A 91-residue minibinder and its variants against D,D-heptose 1,7-bisphosphate phosphatase

Target sequence, the phosphatase from a Chloroflexota bacterium (possibly one domain of it): MPEARVPAVFLDRDGVINRRRPDHVKAWDEFEFLPGVLAALVTLRSMNTPVVVVTNQGVVGRGLLSAEALGRIHTRMLQTIRAAGGHVEAIYACLHAPADDCRCRKPAPALLQRASLDLGIELKASIMVGDSRSDVEAARAAGCRPVLISDSEPLDPDVVAVKDLAGAVALWRDLSAVGAASC

Starting binder sequence: GIYRVYGPTGELIALEINKNHNGTPLEKVQAILADLRDDLKYAEDLDRYIEYVEEMIRLLPNYGLTPEEREDAIRQAREIIEEAEREKRRR

Here is the predicted structure of the unmutated complex.
């Protein structure tokens, strides 16, 4: 039987999983999970939904943080998620500064596309949760549905907005129920 | 194995070269301000974005700037806020 591609939930890190810092998260003691995130990740695991983090970490390209130090932050994040009962399948990070003019930094869709190839993900059945227009644009370019975390009306009325990750998971549950019932 | 790093051409790079990441306090703050300017292009909620830039002003004492450098950094951050306020009015 050919391997079927599966839907997934893609997450930005900053502003979705952890509190954004204007000076970047540069150490574990600066990393704060947003309220309800760990419980939301547990719910996604209980649904057998692959979760993939897609993040711009230009703090590295600017020389403010080493790639090794970023890796240590991500290791601690993943350990904490696992200890709470959640699961993240992979982290795809662009380390380029904006001025590097790379091909992988969001709003480019490249990291979503690579996760699809690497992990067997069906992008058109997946969502990308972010708090920035760069996430919305990356999702659209990849053929993935954007979900915006925002307290206010989105600038684009076609974009679905939720208050937090728990809201995104509730939306995902509804989308998955419709997909399971149709053919 | 869950972490992945992509280089300038988008290929996977296994290890970062140990480059000096301890620039002067001014260089660090200038890099942070440049990132904040770039973030404005993608900001959905401009009130939240303005609060975010205001938080940076409050963090500046942590960076060991001279008084002159701090004053200039504050001025730059306020210019970013003013640009965000103009964008807010256009919306």
């Amino acid at each position: 039987m050919p391997e079927a591609r599966v839907p997934a939930v893609f997450l930005d890190r900053d502003g979705v999983i952890n509190r954004r810092r204007p000076d970047h998260v540069k150490a574990w003691d600066e990393f704060e999970f947003l309220p309800g995130v760990l419980a939301a990740l547990v719910t996604l695991r209980s649904m057998n939904t692959p979760v993939v983090v897609v993040t711009n970490q230009g703090v590295v390209g600017r020389g403010l943080l080493s790639a090794e130090a970023l890796g240590r932050i991500h290791t601690r994040m993943l350990q904490t998620i696992r200890a709470a009962g959640g699961h993240v399948e992979a982290i795809y990070a662009c380390l380029h500064a904006p001025a590097d003019d790379c091909r992988c930094r969001k709003p480019a869709p490249a990291l979503l596309q690579r996760a699809s190839l690497d992990l067997g993900i069906e992008l058109k059945a997946s969502i990308m949760v972010g708090d920035s227009r760069s996430d919305v644009e990356a999702a659209r370019a990849a053929g993935c549905r954007p979900v915006l975390i925002s307290d206010s009306e989105p600038l684009d009325p076609d974009v679905v907005a939720v208050k937090d990750l728990a809201g995104a998971v509730a939306l995902w549950r509804d989308l998955s129920a419709v997909g399971a019932a149709s053919c | 194995g869950i972490y992945r790093v992509y280089g300038p051409t988008g290929e996977l790079i296994a290890l970062e070269i140990n480059k000096n990441h301890n620039g002067t306090p001014l260089e660090k703050v200038q890099a942070i301000l440049a990132d904040l300017r770039d973030d404005l292009k993608y900001a959905e909620d401009l009130d939240r974005y303005i609060e975010y830039v205001e938080e940076m002003i409050r963090l500046l004492p942590n960076y060991g700037l001279t008084p002159e450098e701090r004053e200039d950094a504050i001025r730059q951050a306020r210019e970013i806020i003013e640009e965000a306020e103009r964008e807010k009015r256009r919306r």

The site is made mostly of target loops. In the starting design, the binder's second helix lies along target Arg19 to Lys26, with several side chains gathered around Pro22. Its first helix runs from target Leu64 and Arg62, past His24, to Arg133, and its first strand makes a backbone hydrogen bond with target Ala93.

All structures and outcomes here are model-based predictions, and none has been tested experimentally. Each step makes one replacement in the current lead, meaning the best binder so far, and is compared with it.

1. For histidine 21 to asparagine, the predicted bottom line is essentially unaffected binding. In a binder loop, His21 rests against target Gly63, Leu65 and Ser66, whereas the smaller Asn21 meets Gly63 and Leu64. Either polar side chain seems able to lie along this target loop. The starting design remains the current lead.

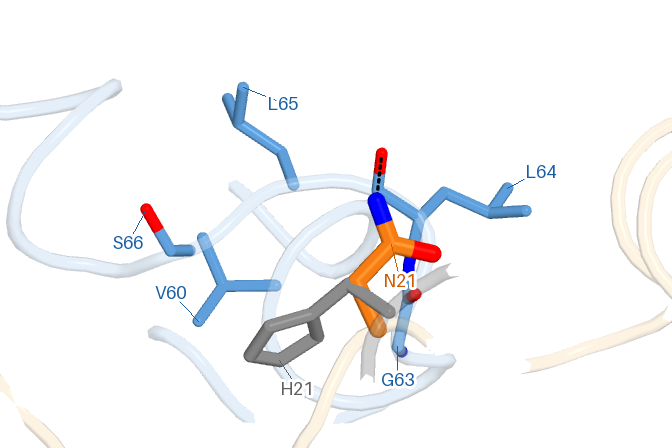
Histidine 21 (gray) to asparagine (orange), with target Val60 and Gly63 to Ser66 in blue. Here and below, any dashes link polar atoms that lie close in one sampled model; the text follows the consensus of the predictions, so the two can differ.

2. With isoleucine 2 to valine, the interface is expected to become neither stronger nor weaker. Binder Ile2, near the amino terminus, has no consistent target contact. Val2 touches target Leu95 and His96 and hydrogen bonds to both through its backbone. These added contacts bring no evident advantage, and isoleucine stays.

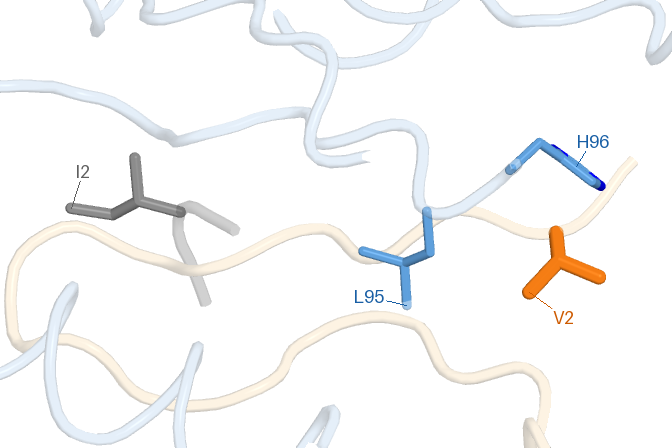
Isoleucine 2 to valine beside target Leu95 and His96, with the old binder overlaid on the new pose.

3. When introduced into this binder, tyrosine 6 to asparagine greatly improves predicted binding. On the binder's first strand, Tyr6 only grazes target Ala93, and Asn6 only grazes target Leu78 and Glu89, so these contacts do not explain the gain. Elsewhere, binder Gly1 gains a backbone hydrogen bond to target His96, and binder Ile2 settles against target Cys104 and Leu111. Binder Arg4 loses its backbone bond to target Ala93, while binder His21 and Ala31 leave target Leu65 and Leu64, respectively. Removing the bulky ring may let the strand seat differently. This variant becomes the current lead.

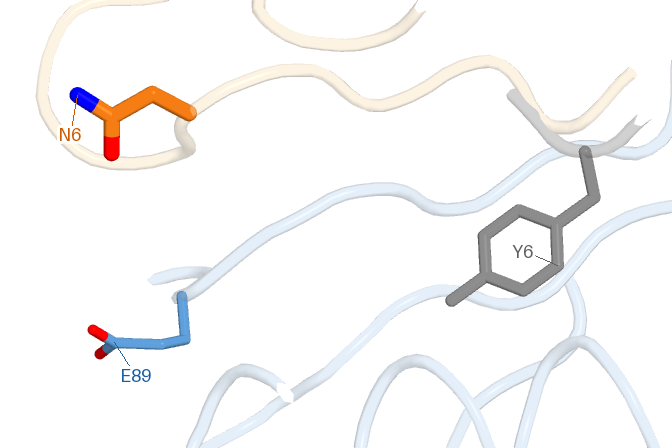
Tyrosine 6 to asparagine near target Glu89, with the old binder overlaid on the new pose.

4. On changing tyrosine 42 to glycine, predicted affinity falls sharply. In the binder's first helix, Tyr42 lies against target Pro107, Arg133 and Ser134, and its backbone hydrogen bonds to target Ser132 and Arg133. The glycine variant cannot be placed reliably on the target. Glycine offers no side chain for packing and tends to loosen helices, and either effect could account for the loss. Tyrosine is retained.

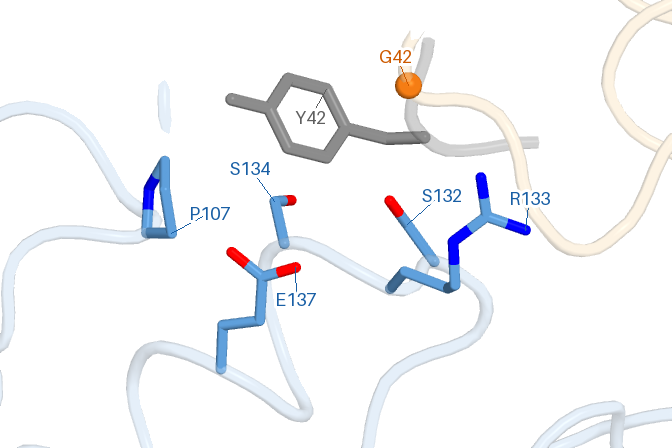
Tyrosine 42 to glycine, overlaid on the earlier pose, with target Pro107, Ser132, Arg133 and Ser134.

5. For tyrosine 52 to leucine, the computed result is improved binding. From the binder's second helix, both residues contact target Arg20, Arg21 and Pro22, although leucine cannot keep the hydrogen bond to the Arg21 backbone. Binder Gly1 and Tyr42 also lose backbone bonds to target His96 and Ser132, respectively, and binder Ile17 leaves target Leu95. A compact aliphatic side chain may fit better beside the proline, but the contacts alone do not explain the gain. Leucine is carried forward.

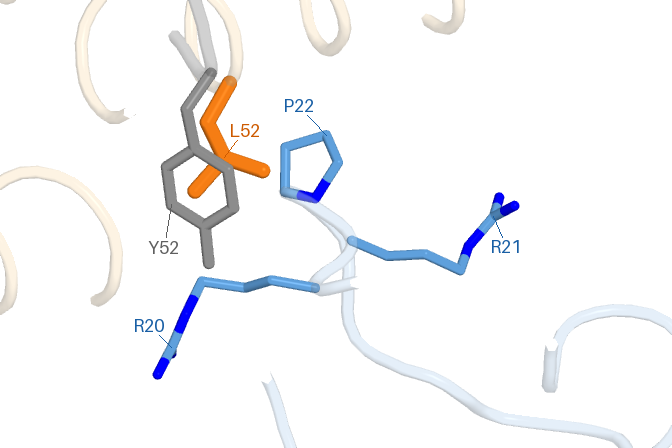
Tyrosine 52 to leucine beside target Arg20, Arg21 and Pro22.

6. With glutamate 44 to valine, the modelled interface is about as strong as before. Between the binder's helices, Glu44 touches target Arg133, Leu148 and Leu155 and hydrogen bonds to the Leu155 backbone. Valine trades Leu155 for target Ser132. Gains elsewhere, including a hydrogen bond from binder Tyr3 to target His74, may offset losses such as the salt bridge from binder Asp38 to target Arg62. Glutamate stays.

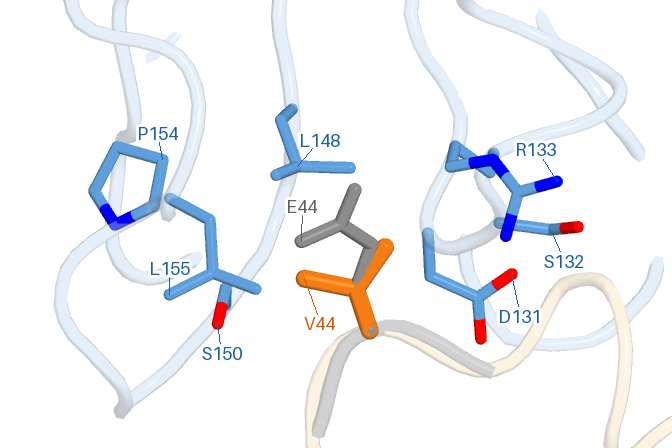
Glutamate 44 to valine among target Ser132, Arg133, Leu148 and Leu155.

7. Introduced into the current lead, arginine 4 to leucine has no appreciable effect on predicted binding. On the binder's first strand, Arg4 lies against target Tyr92, hydrogen bonds to it and forms a salt bridge with target Asp118. Leucine keeps only the packing, while binder Gly1 regains its bond to target His96. The arginine's polar contacts therefore appear dispensable, but the replacement is not adopted.

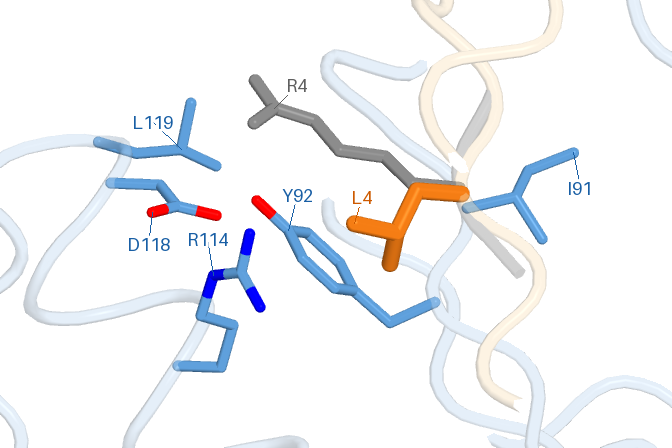
Arginine 4 to leucine near target Tyr92, Arg114 and Asp118.

8. On changing glycine 23 to leucine, the binder's predicted affinity climbs. Gly23, in a binder loop, has no lasting contact with the target, whereas Leu23 reaches target Leu64. Other contacts are unchanged, so the benefit plausibly comes from burying nonpolar surface between the two leucines. This variant becomes the current lead.

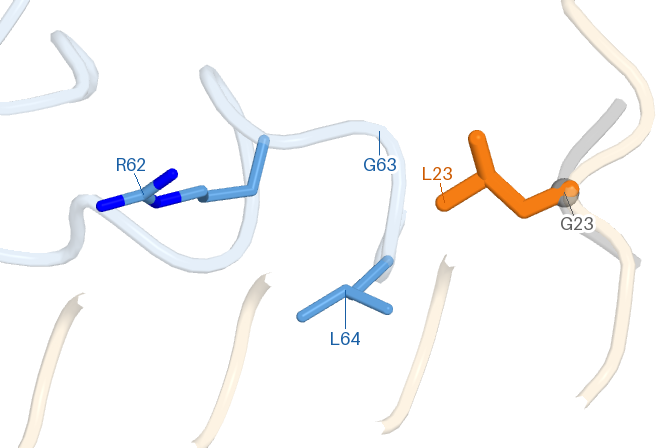
Glycine 23 to leucine beside target Arg62, Gly63 and Leu64.

9. For tyrosine 42 to isoleucine, the net prediction is unaffected binding. Binder Ile42 gives up the tyrosine's packing against target Pro107, Arg133 and Ser134 but keeps the backbone bond to Arg133. Both it and binder Glu44 now rest against target Ser132. Taken with step 4, this suggests that the position needs a substantial side chain, though not necessarily a ring. Tyrosine stays.

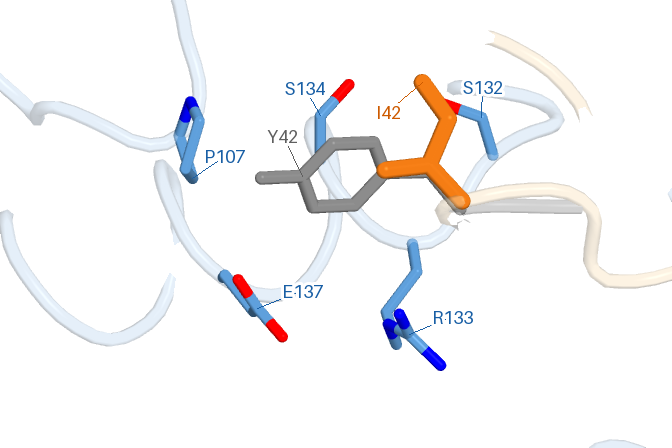
Tyrosine 42 to isoleucine with target Pro107, Ser132, Arg133 and Ser134.

10. With tyrosine 63 to arginine, the interface is predicted to weaken. In the binder's second helix, Tyr63 hydrogen bonds to both target Asp23 and Lys26. Arginine forms a salt bridge with Asp23 but brings positive charge close to target Arg21 and Lys26, and this repulsion probably outweighs the new pairing. Contacts near the binder's amino terminus also shift, with Ile2 leaving target Cys104 and Leu111. The replacement is dropped.

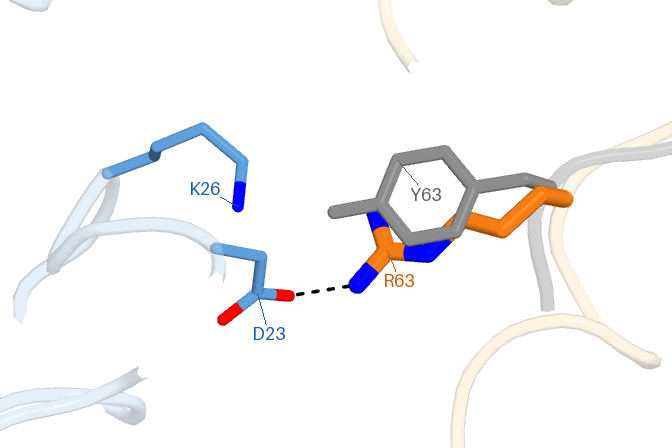
Tyrosine 63 to arginine beside target Asp23 and Lys26.

11. When made in this binder, aspartate 38 to glutamate leaves computed binding about the same. In the current lead, Asp38 of the first helix only brushes target Arg62 and Pro98. The longer glutamate keeps the charge and sits more fully against Pro98, apparently to little advantage. Aspartate is retained.

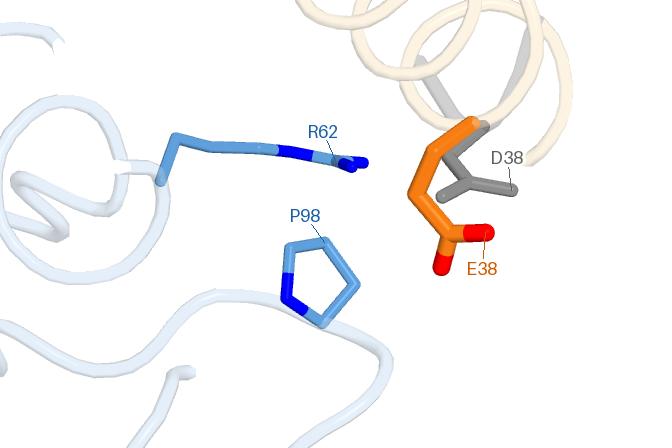
Aspartate 38 to glutamate near target Arg62 and Pro98.

12. On changing leucine 12 to isoleucine, predicted affinity is preserved. On the binder's second strand, Leu12 makes no stable target contact, and its isomer scarcely reaches target Gly71. The position seems too peripheral for so conservative a change to matter, and the current lead stands.

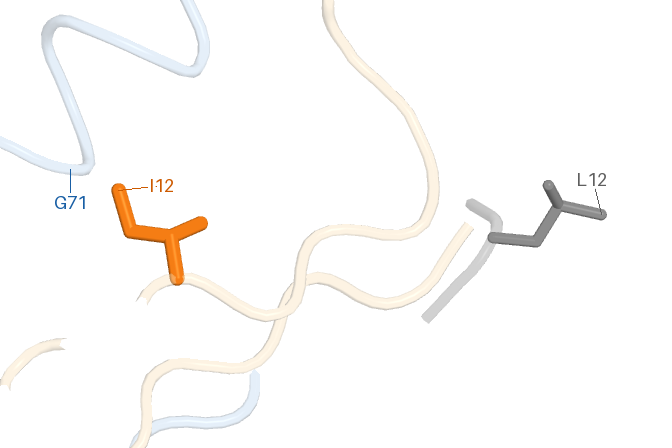
Leucine 12 to isoleucine near target Gly71, with the old binder overlaid on the new pose.

13. For isoleucine 2 to tyrosine, the modelled outcome is largely unchanged binding. Binder Ile2 contacts target Cys104 and Leu111. Tyrosine keeps Leu111 and exchanges Cys104 for target Tyr92 and Arg114, suggesting that this patch accepts either aliphatic or aromatic bulk. Isoleucine stays.

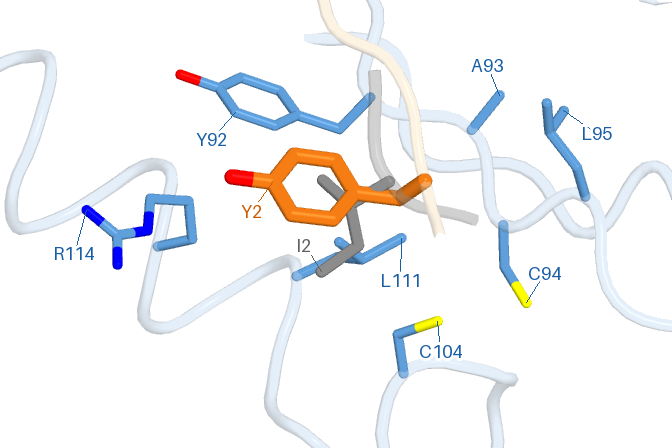
Isoleucine 2 to tyrosine among target Tyr92, Cys104, Leu111 and Arg114.

14. With leucine 15 to proline, the interface is expected to become stronger. Leu15, in a binder loop, has no regular partner on the target, whereas Pro15 lies against target Leu95. Binder Ile2 adds contacts with target Tyr92 and Arg114, although binder Arg4 now sits near the like charge of Arg114. Proline may help both by supplying a nonpolar contact and by stiffening the loop. It is carried forward.

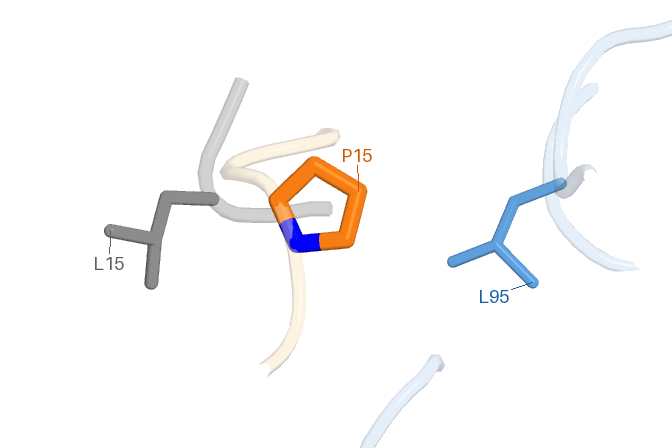
Leucine 15 to proline beside target Leu95.

15. Placed in the current lead, aspartate 35 to glutamate has no clear effect on predicted binding. From the binder's first helix, both acids touch target His24 and form a salt bridge with target Arg62. Glutamate loses the hydrogen bond to His24 and adds a salt bridge to target Arg105, possibly an even trade. Aspartate is kept.

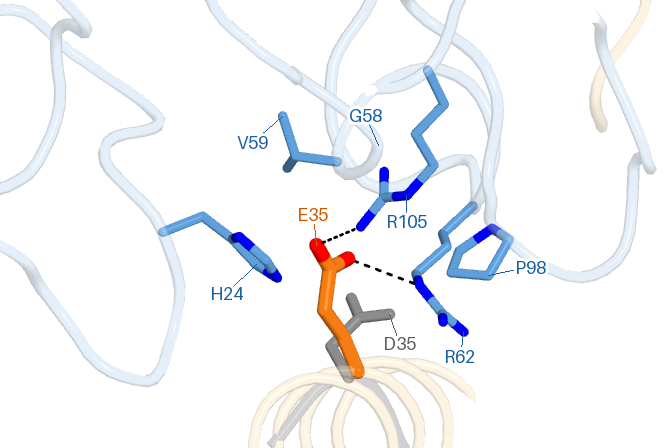
Aspartate 35 to glutamate among target His24, Arg62 and Arg105.

16. On changing aspartate 45 to arginine, computed affinity holds steady. In the loop between the binder's helices, Asp45 lies near the like charge of target Asp151. Arginine removes that mismatch, pairs with target Asp131 and lies along target Ile149 to Asp151. However, binder Lys41 loses its backbone bond to target Arg133, and binder Glu44 moves from target Leu155 to Ser150, which may cancel the benefit. The current lead is unchanged.

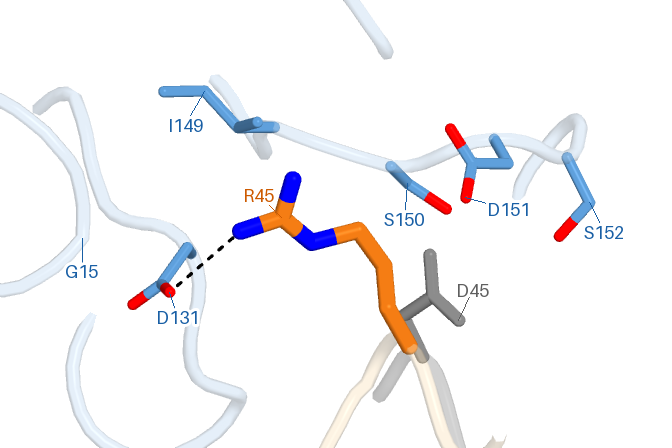
Aspartate 45 to arginine near target Asp131, Ile149, Ser150 and Asp151.

The best design of the series is the lead from step 14, which combines tyrosine 6 to asparagine, leucine 15 to proline, glycine 23 to leucine and tyrosine 52 to leucine. Its predicted binding is far better than that of the starting design, and its interface is modelled with confidence.

Final binder sequence: GIYRVNGPTGELIAPEINKNHNLTPLEKVQAILADLRDDLKYAEDLDRYIELVEEMIRLLPNYGLTPEEREDAIRQAREIIEEAEREKRRR

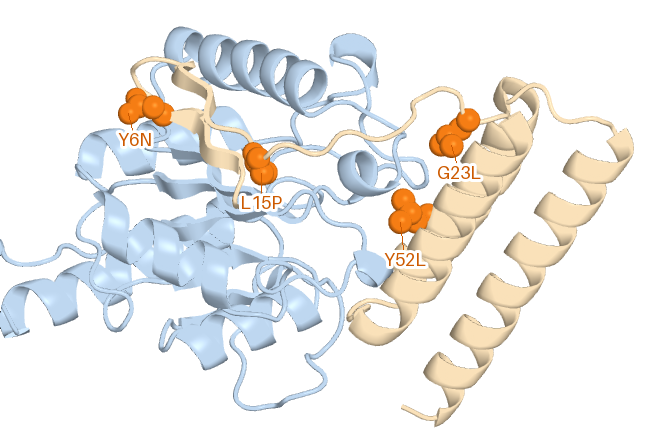
The final complex, with the target pale blue, the binder pale orange and side chains that differ from the start as orange spheres.

The predictions favor a binder that joins a strand to the target's sheet while laying helices across its loops. In the best design, binder Tyr3, Val5 and Gly7 pair through their backbones with target Ala93, Ile91 and Glu89, respectively. At binder position 6, asparagine is strongly preferred to bulky tyrosine, despite making little contact itself. Nonpolar side chains are favored where binder loops can reach target leucines: proline at 15 for Leu95, leucine at 23 for Leu64, and isoleucine or tyrosine at 2 for Leu111.

On the binder's helices, the models favor leucine over tyrosine at 52, where it joins Leu36, Met56 and Leu59 around target Pro22. Either acid at binder position 35 can pair with target Arg62, and position 42 calls for a substantial side chain, tyrosine or isoleucine, with its backbone bonded to target Arg133. A neutral hydrogen-bonding tyrosine at binder position 63 suits the opposite charges of target Asp23 and Lys26. The predictions argue against glycine at 42 and arginine at 63, and they suggest that an added salt bridge brings little when existing contacts are lost in exchange.